Client: My target is a DUF38 domain-containing protein from Caenorhabditis, possibly just one domain of it: MLITILSSKINSSLIFQEPLDYNLEIDKTLLGIESAVRNQSDSEFSEFFSETFDASDWYRKFMGKLTQEQAETYSLSRFGDVKDGRSVQFTESIRMNETFTRRTPFDAVFIEVENERRVVIDSLTVHDGRYADEEDGGR

The starting design is a 65-residue minibinder: MEKFILVKLHLRDLPAENAEELRAKLKERGISEENQDMIIDFVEDYSENFDEPGFAEFEYLKKLQ

Here is the predicted structure of the unmutated complex.
């Protein structure tokens, strides 16, 4: 009976929850990362990354060396809407001293945390102006 | 005369095989020794070689004459 097969498939595929608003959940995660860095907390920072991402190593290399004054200036600015349901660009900005600001543009892929209705970073790639220069004709 | 410009430095535009070569290129651009040290320290932590495209960029204010 075809109806029996379809009914079983429909029951297993129907979820009663609304789909996640990825733009909202990504913004929450970026705010959480800002807070963790400003608090200089490796453990808080690591909660915003998937288990396969070595967030502790990333923190040690790039965040853990910041002074408290530098860490307090840490900010993430999202650029544009989420692409393909899970990819976003954002810029990391840190005031290193009175004349020097470090800006790192990232491409990030987010995934849902199972049963928690939140997203974390699964992959992170530095998207430095290489691609922008190529689009501008190499100026 | 007291105007500043934002100078953008992309590390992909400064290919270098080692920190000594990178420092020389930063010095040629008039970047202070303090900022040279910070850039080199960041690059040494981030990448195993200096020719990786897509490295971070740095911005600083430069006073115009």
């Amino acid at each position: 009976m075809l109806i029996t097969i379809l009914s079983s498939k429909i029951n297993s595929s129907l979820i009663f929850q609304e789909p996640l608003d990825y733009n909202l959940e990504i913004d929450k995660t970026l705010l959480g990362i800002e807070s963790a860095v400003r608090n200089q907390s490796d453990s808080e920072f690591s909660e915003f990354f998937s288990e396969t991402f070595d967030a502790s190593d990333w923190y040690r290399k790039f965040m853990g060396k910041l002074t408290q004054e530098q860490a307090e200036t840490y900010s993430l600015s999202r650029f544009g809407d989420v692409k393909d349901g899970r990819s976003v660009q954002f810029t990391e900005s840190i005031r290193m001293n009175e004349t020097f600001t470090r800006r790192t543009p990232f491409d990030a892929v987010f995934i849902e945390v199972e049963n928690e209705r939140r997203v974390v970073i699964d992959s992170l790639t530095v998207h430095d102006g290489r691609y922008a220069d190529e689009e501008d004709g190499g100026r | 005369m007291e105007k500043f410009i934002l100078v953008k430095l992309h590390l992909r535009d400064l290919p270098a095989e080692n920190a000594e070569e990178l420092r020389a290129k930063l010095k040629e651009r008039g970047i202070s020794e303090e900022n040279q040290d910070m850039i080199i320290d960041f690059v040494e932590d981030y990448s195993e070689n200096f020719d990786e495209p897509g490295f971070a960029e740095f911005e600083y204010l430069k006073k115009l004459q």

How does it sit?

Consultant: The predictions find no reliable placement for it. All structures and binding effects here come from computation rather than measurement. Each candidate makes replacements in the baseline, the best binder so far.

Client: What do S47K, E48L and F55S do together?

Consultant: They are expected to enhance affinity, and become the baseline. The binder now has a defined pose, with all three loop residues at the interface. L48 lies against target V126, plausibly suiting that hydrophobic side chain better than glutamate. S55 forms a backbone hydrogen bond with target H127 and also bonds to the G129 backbone. K47 sits near a like charge, target K61, so not every replacement necessarily helps.

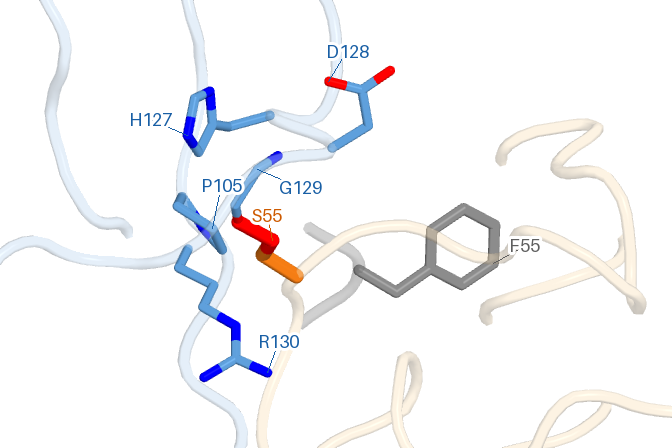
F55S near target H127 and G129, with the old binder overlaid on the new pose, the old side chain gray, the new orange and target residues blue. Each close-up shows one of several predicted models, with close polar atoms joined by dashes; some don't hold up in repeat predictions, and the text doesn't count them.

Client: And R12F with I39L?

Consultant: Expect a large reduction in affinity; the baseline stays. Loop residue R12 rested against target R130, and I39, in the second helix, against target F100. The candidate has no dependable pose, so neither replacement can be singled out.

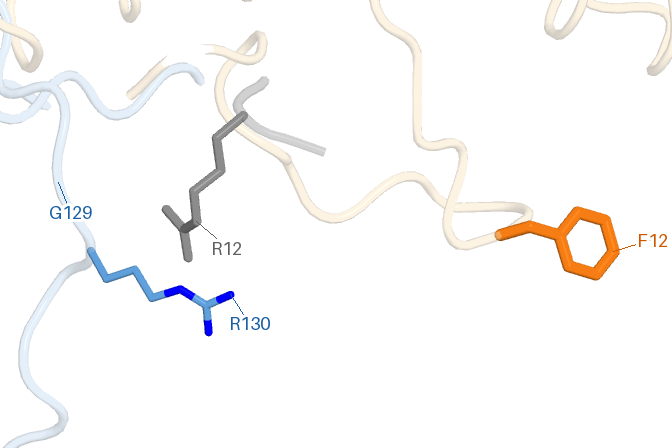
R12F overlaid on the earlier pose, beside target G129 and R130.

Client: How about E52H and L64I?

Consultant: Affinity is expected to rise greatly, and both are kept. E52 had no consistent contact, whereas H52 lies against target R130 and forms a backbone hydrogen bond with it. Binder K47 gains a backbone bond to target A132, though S55 loses some contacts. Position 64, in the second strand, stays off the interface, so I suspect the histidine helps seat the loop, though it is not isolated.

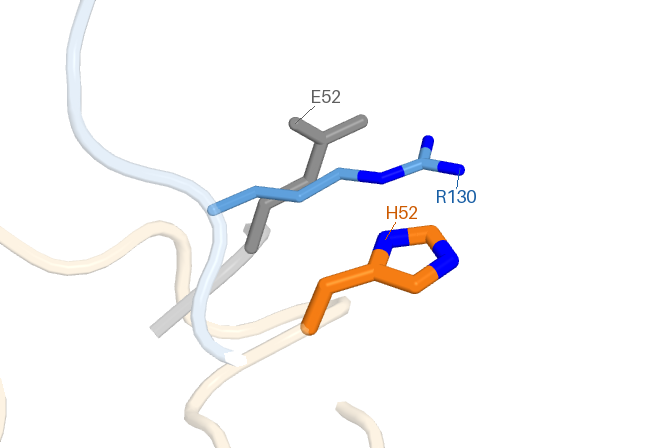
E52H beside target R130.

Client: What about Y46H alone?

Consultant: It is expected to enhance affinity and joins the baseline. On the second helix, both tyrosine and histidine nestle among target W58, F62, F106 and V126. Binder D45 gains a hydrogen bond with target K61, while F42 leaves target V126. The smaller ring may fit this aromatic pocket more comfortably, but the contacts alone don't explain the gain.

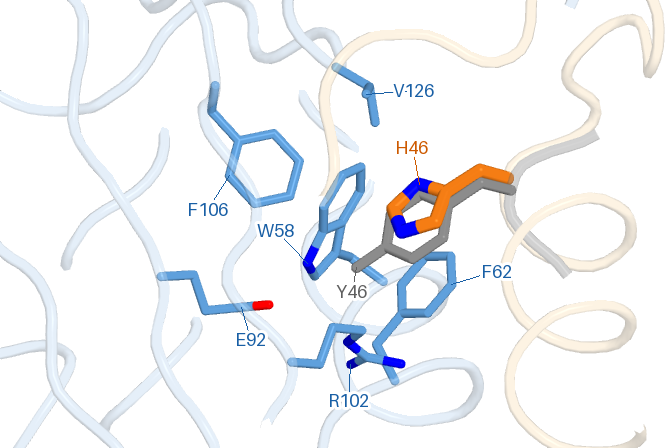
Y46H among target W58, F62, F106 and V126.

Client: Suppose we make V7K, R12K and D41E?

Consultant: That is expected to reduce affinity sharply, so we keep none. These positions, in the first strand, a loop and the second helix, had no lasting target contacts, yet the pose becomes uncertain. Lysine in place of a strand valine might disturb the binder's fold, but that is conjecture.

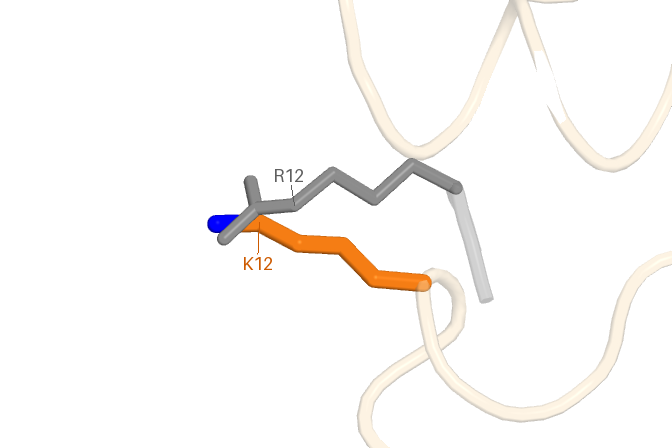
R12K overlaid on the earlier pose, with no target residue close enough to draw.

Client: What happens with K47G, N49D and D51A in the loop?

Consultant: A large drop in affinity is expected, leaving the baseline unchanged. K47 and N49 made backbone hydrogen bonds with target A132 and R130, respectively; their replacements make neither, and binder H52 loses its bond too. Position 51 has no stable contact either way. Backbone bonds depend on loop shape, which a flexible glycine or shifted charges could alter.

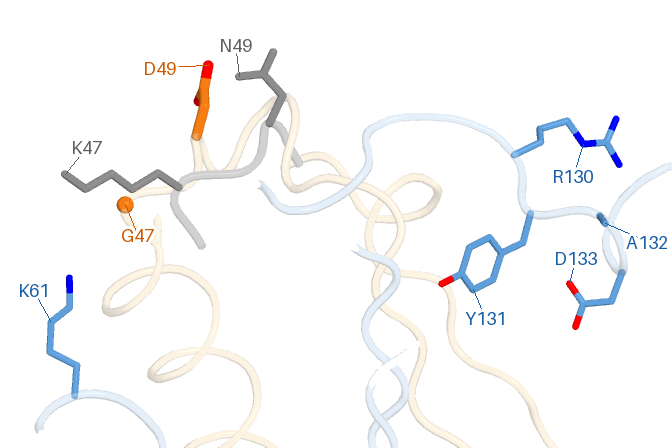
K47G and N49D near target K61, R130 and A132.

Client: And N49D alongside I31V and I39V?

Consultant: This combination is expected to reduce affinity and is set aside. V39 keeps the contact with target F100, which loop residue V31 now grazes. D49 again loses asparagine's hold on target R130 and A132. That repetition casts suspicion on the aspartate, although it never appears alone.

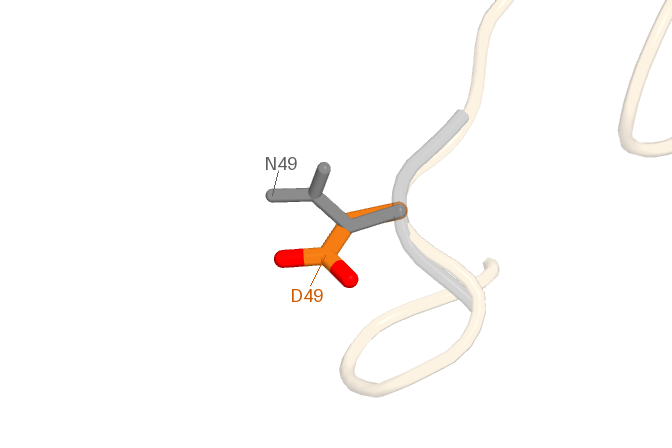
N49D with the old binder overlaid on the new pose and no target residue close enough to draw.

Client: How do M38N, F42Y and E57D fare?

Consultant: Expected affinity falls steeply, so the baseline holds. On the second helix, M38 lay against target M96 and F100, which the shorter, polar asparagine only brushes. Y42 retains the contacts with target R102 and T104. On the second strand, D57 keeps its backbone bond to target R103 but sits near negatively charged target E134. Lost hydrophobic contact and repulsion could both contribute.

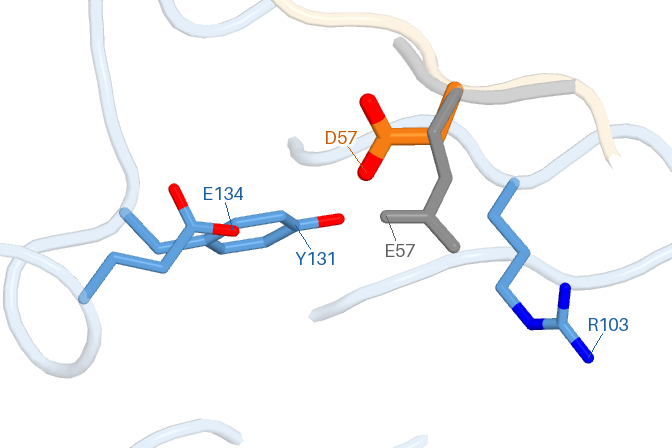
E57D near target R103, Y131 and E134.

Client: What of L9F, S32R and I39V?

Consultant: Together they are expected to enhance affinity, and all three carry forward. Position 9, in the first strand, stays clear of the target. Loop residue R32 newly skims target N97 and T99, and V39 still meets target F100. Elsewhere, binder R12 and E57 gain salt bridges with target D128 and R103, respectively, and F42 regains target V126. The benefit may be indirect, and no single replacement can claim it.

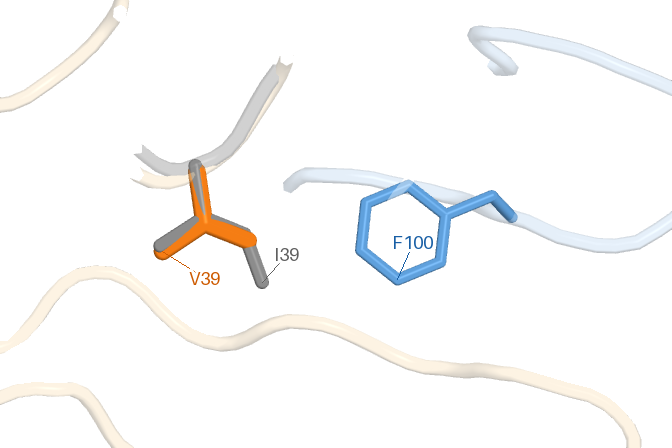
I39V beside target F100.

Client: What does G54K do?

Consultant: It is expected to reduce affinity greatly and is dropped. This loop glycine lightly touched target V126 through G129. Lysine presses against V126, H127 and D128, but the R12 salt bridge and K47 backbone bond disappear. A side chain here probably displaces the loop.

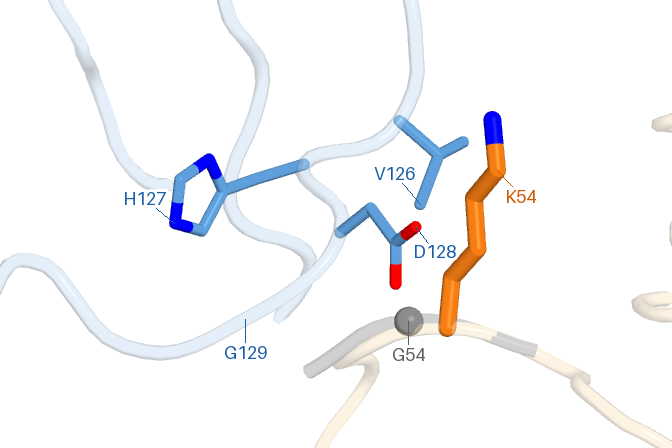
G54K beside target V126, H127, D128 and G129.

Client: And N35I, H52D and E59L?

Consultant: Expect much lower affinity; the baseline stands. On the second helix, I35 still meets target F100 but loses asparagine's hydrogen bond to target N97. D52 gives up histidine's contacts with target R130, despite having the opposite charge to arginine. On the second strand, L59 keeps the backbone bond to target T101 but cannot form glutamate's salt bridge with R103. Any of these losses could matter.

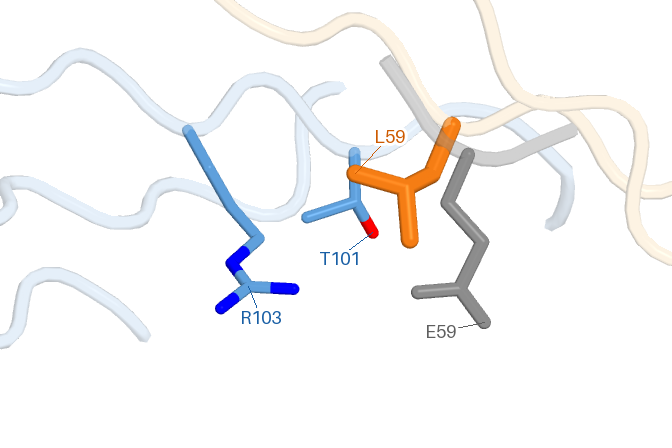
E59L beside target T101 and R103.

Client: What if we pair N35R with A56L?

Consultant: The pair is expected to reduce affinity substantially and is not kept. N35 bonded to target N97, and loop residue A56 fitted against target T104. With larger side chains at both, no trustworthy pose emerges. Crowding is a possible cause.

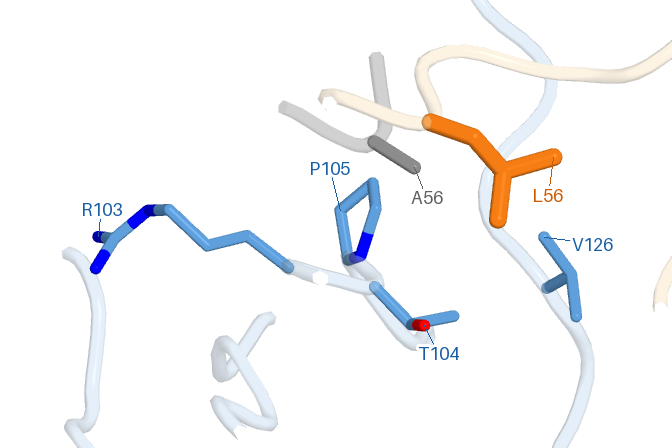
A56L near target R103, T104, P105 and V126.

Client: How about E57Q by itself?

Consultant: Affinity is expected to fall, so glutamate stays. Glutamine preserves the backbone bond with target R103 but loses the salt bridge. Since the two are similar in size, the charge likely matters. The shorter D57 made no salt bridge either, suggesting that reach counts too.

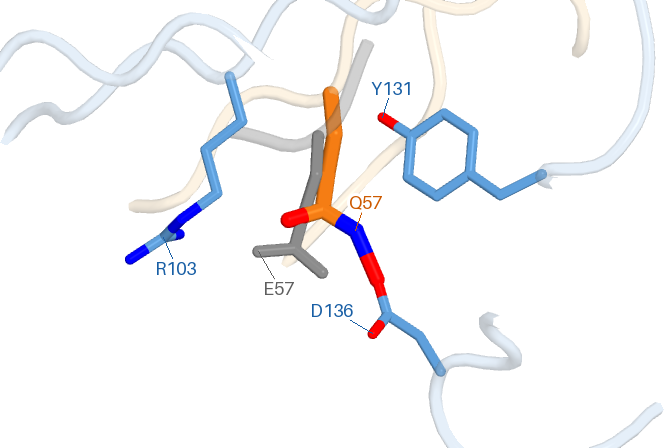
E57Q near target R103, Y131 and D136.

Client: And G54D?

Consultant: A large reduction in affinity is expected, and glycine remains. Aspartate contacts target V126, while the R12 salt bridge and K47 backbone bond vanish, as with lysine. Similar damage from opposite charges points to limited space or a backbone shape that needs glycine.

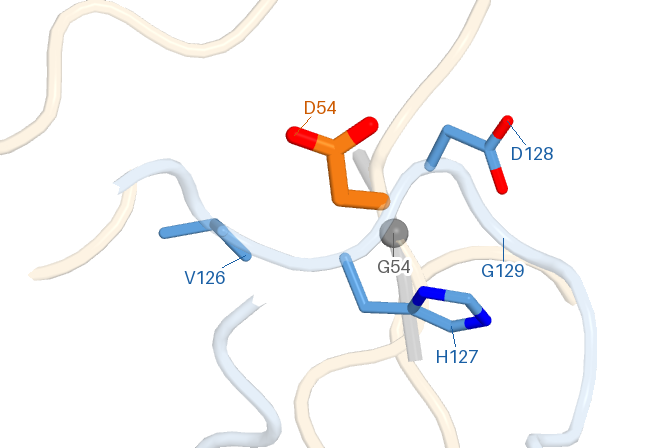
G54D beside target V126, H127, D128 and G129.

Client: What about D45R, L48F and A56L?

Consultant: They are expected to reduce affinity strongly, so nothing carries forward. Helix residue D45 rested against target F62, L48 against target V126, G129 and Y131, and A56 against target T104. The candidate has no reliable placement. All three grow bulkier, and R45 might also repel target K61.

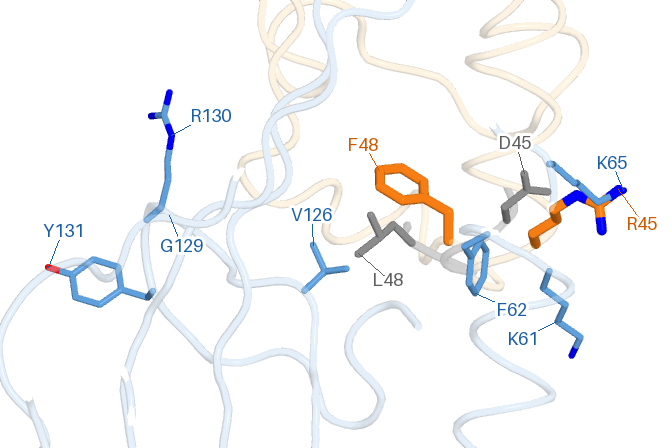
D45R and L48F near target K61, F62, V126 and Y131.

Client: How do K47S, L48D and S55Y compare?

Consultant: Expected affinity is far below the baseline's, which we keep. K47 bonded to the backbone of target A132, L48 covered target V126, and S55 bonded to target H127 and D128. Now the pose is undefined. An acid at 48 and an aromatic ring at 55 echo the starting design, suggesting that this loop needs a hydrophobic residue and a small one, respectively.

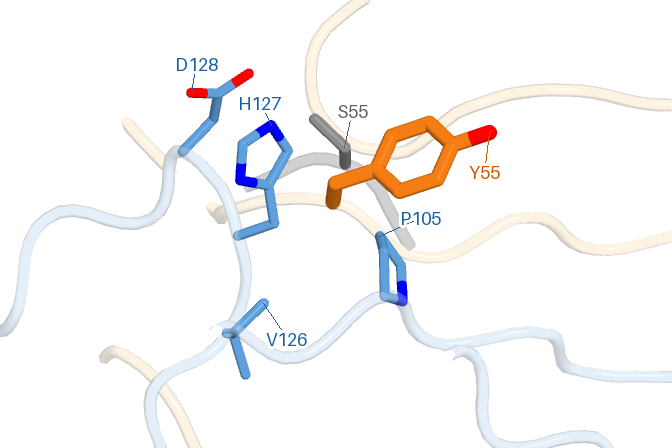
S55Y overlaid on the earlier pose, near target P105, V126, H127 and D128.

Client: And F42Y with G54E?

Consultant: These are expected to reduce affinity greatly, and neither is adopted. F42 lay against target R102, T104 and V126, with G54 skirting the target's loop; the candidate finds no convincing pose. The earlier results at 54 make glutamate the likelier cause, though tyrosine's added hydroxyl may contribute.

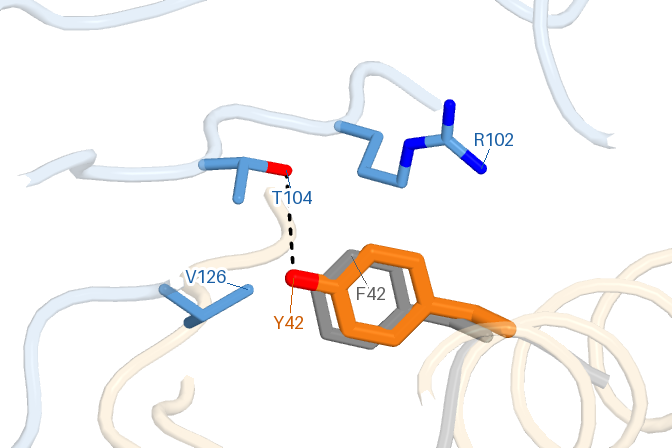
F42Y beside target R102, T104 and V126.

Client: Which design is best overall?

Consultant: The baseline carrying L9F, S32R, I39V, Y46H, S47K, E48L, E52H, F55S and L64I. It has a confidently predicted interface and is expected to have much greater affinity than the start.

Its sequence is: MEKFILVKFHLRDLPAENAEELRAKLKERGIREENQDMVIDFVEDHKLNFDHPGSAEFEYLKKIQ

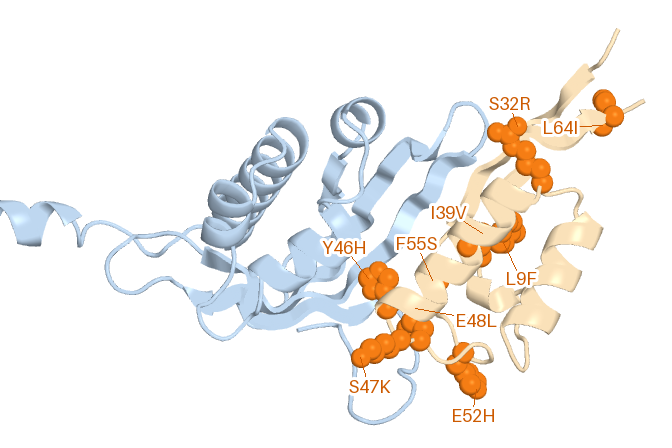
The final complex, with the target pale blue, the binder pale orange and side chains that differ from the start as orange spheres.

Client: So what does this target want from a binder?

Consultant: The predictions favor three connected sets of contacts. On the binder's second helix, hydrophobic M38 and V39 cover target F100, N35 hydrogen-bonds to target N97, and F42 lies against target R102, T104 and V126. Histidine is preferred to tyrosine at 46, in the target's aromatic pocket.

The following loop tracks target V126 through A132, with backbone bonds from K47, N49, H52 and S55. It favors hydrophobic leucine at 48, glycine at 54 and small residues at 55 and 56. From another loop, positively charged R12 reaches target D128.

The binder's second strand pairs its backbone with target T99, T101 and R103, laying aromatic F58 and Y60 against target F100 and offering glutamates at 57 and 59 to R103.

Single replacements argue most directly against adding a side chain at 54 or removing the charge at 57. Less certainly, because they came in combinations, the predictions disfavor acids at 48, 49 and 52, a short polar residue at 38, and bulk at 55 and 56.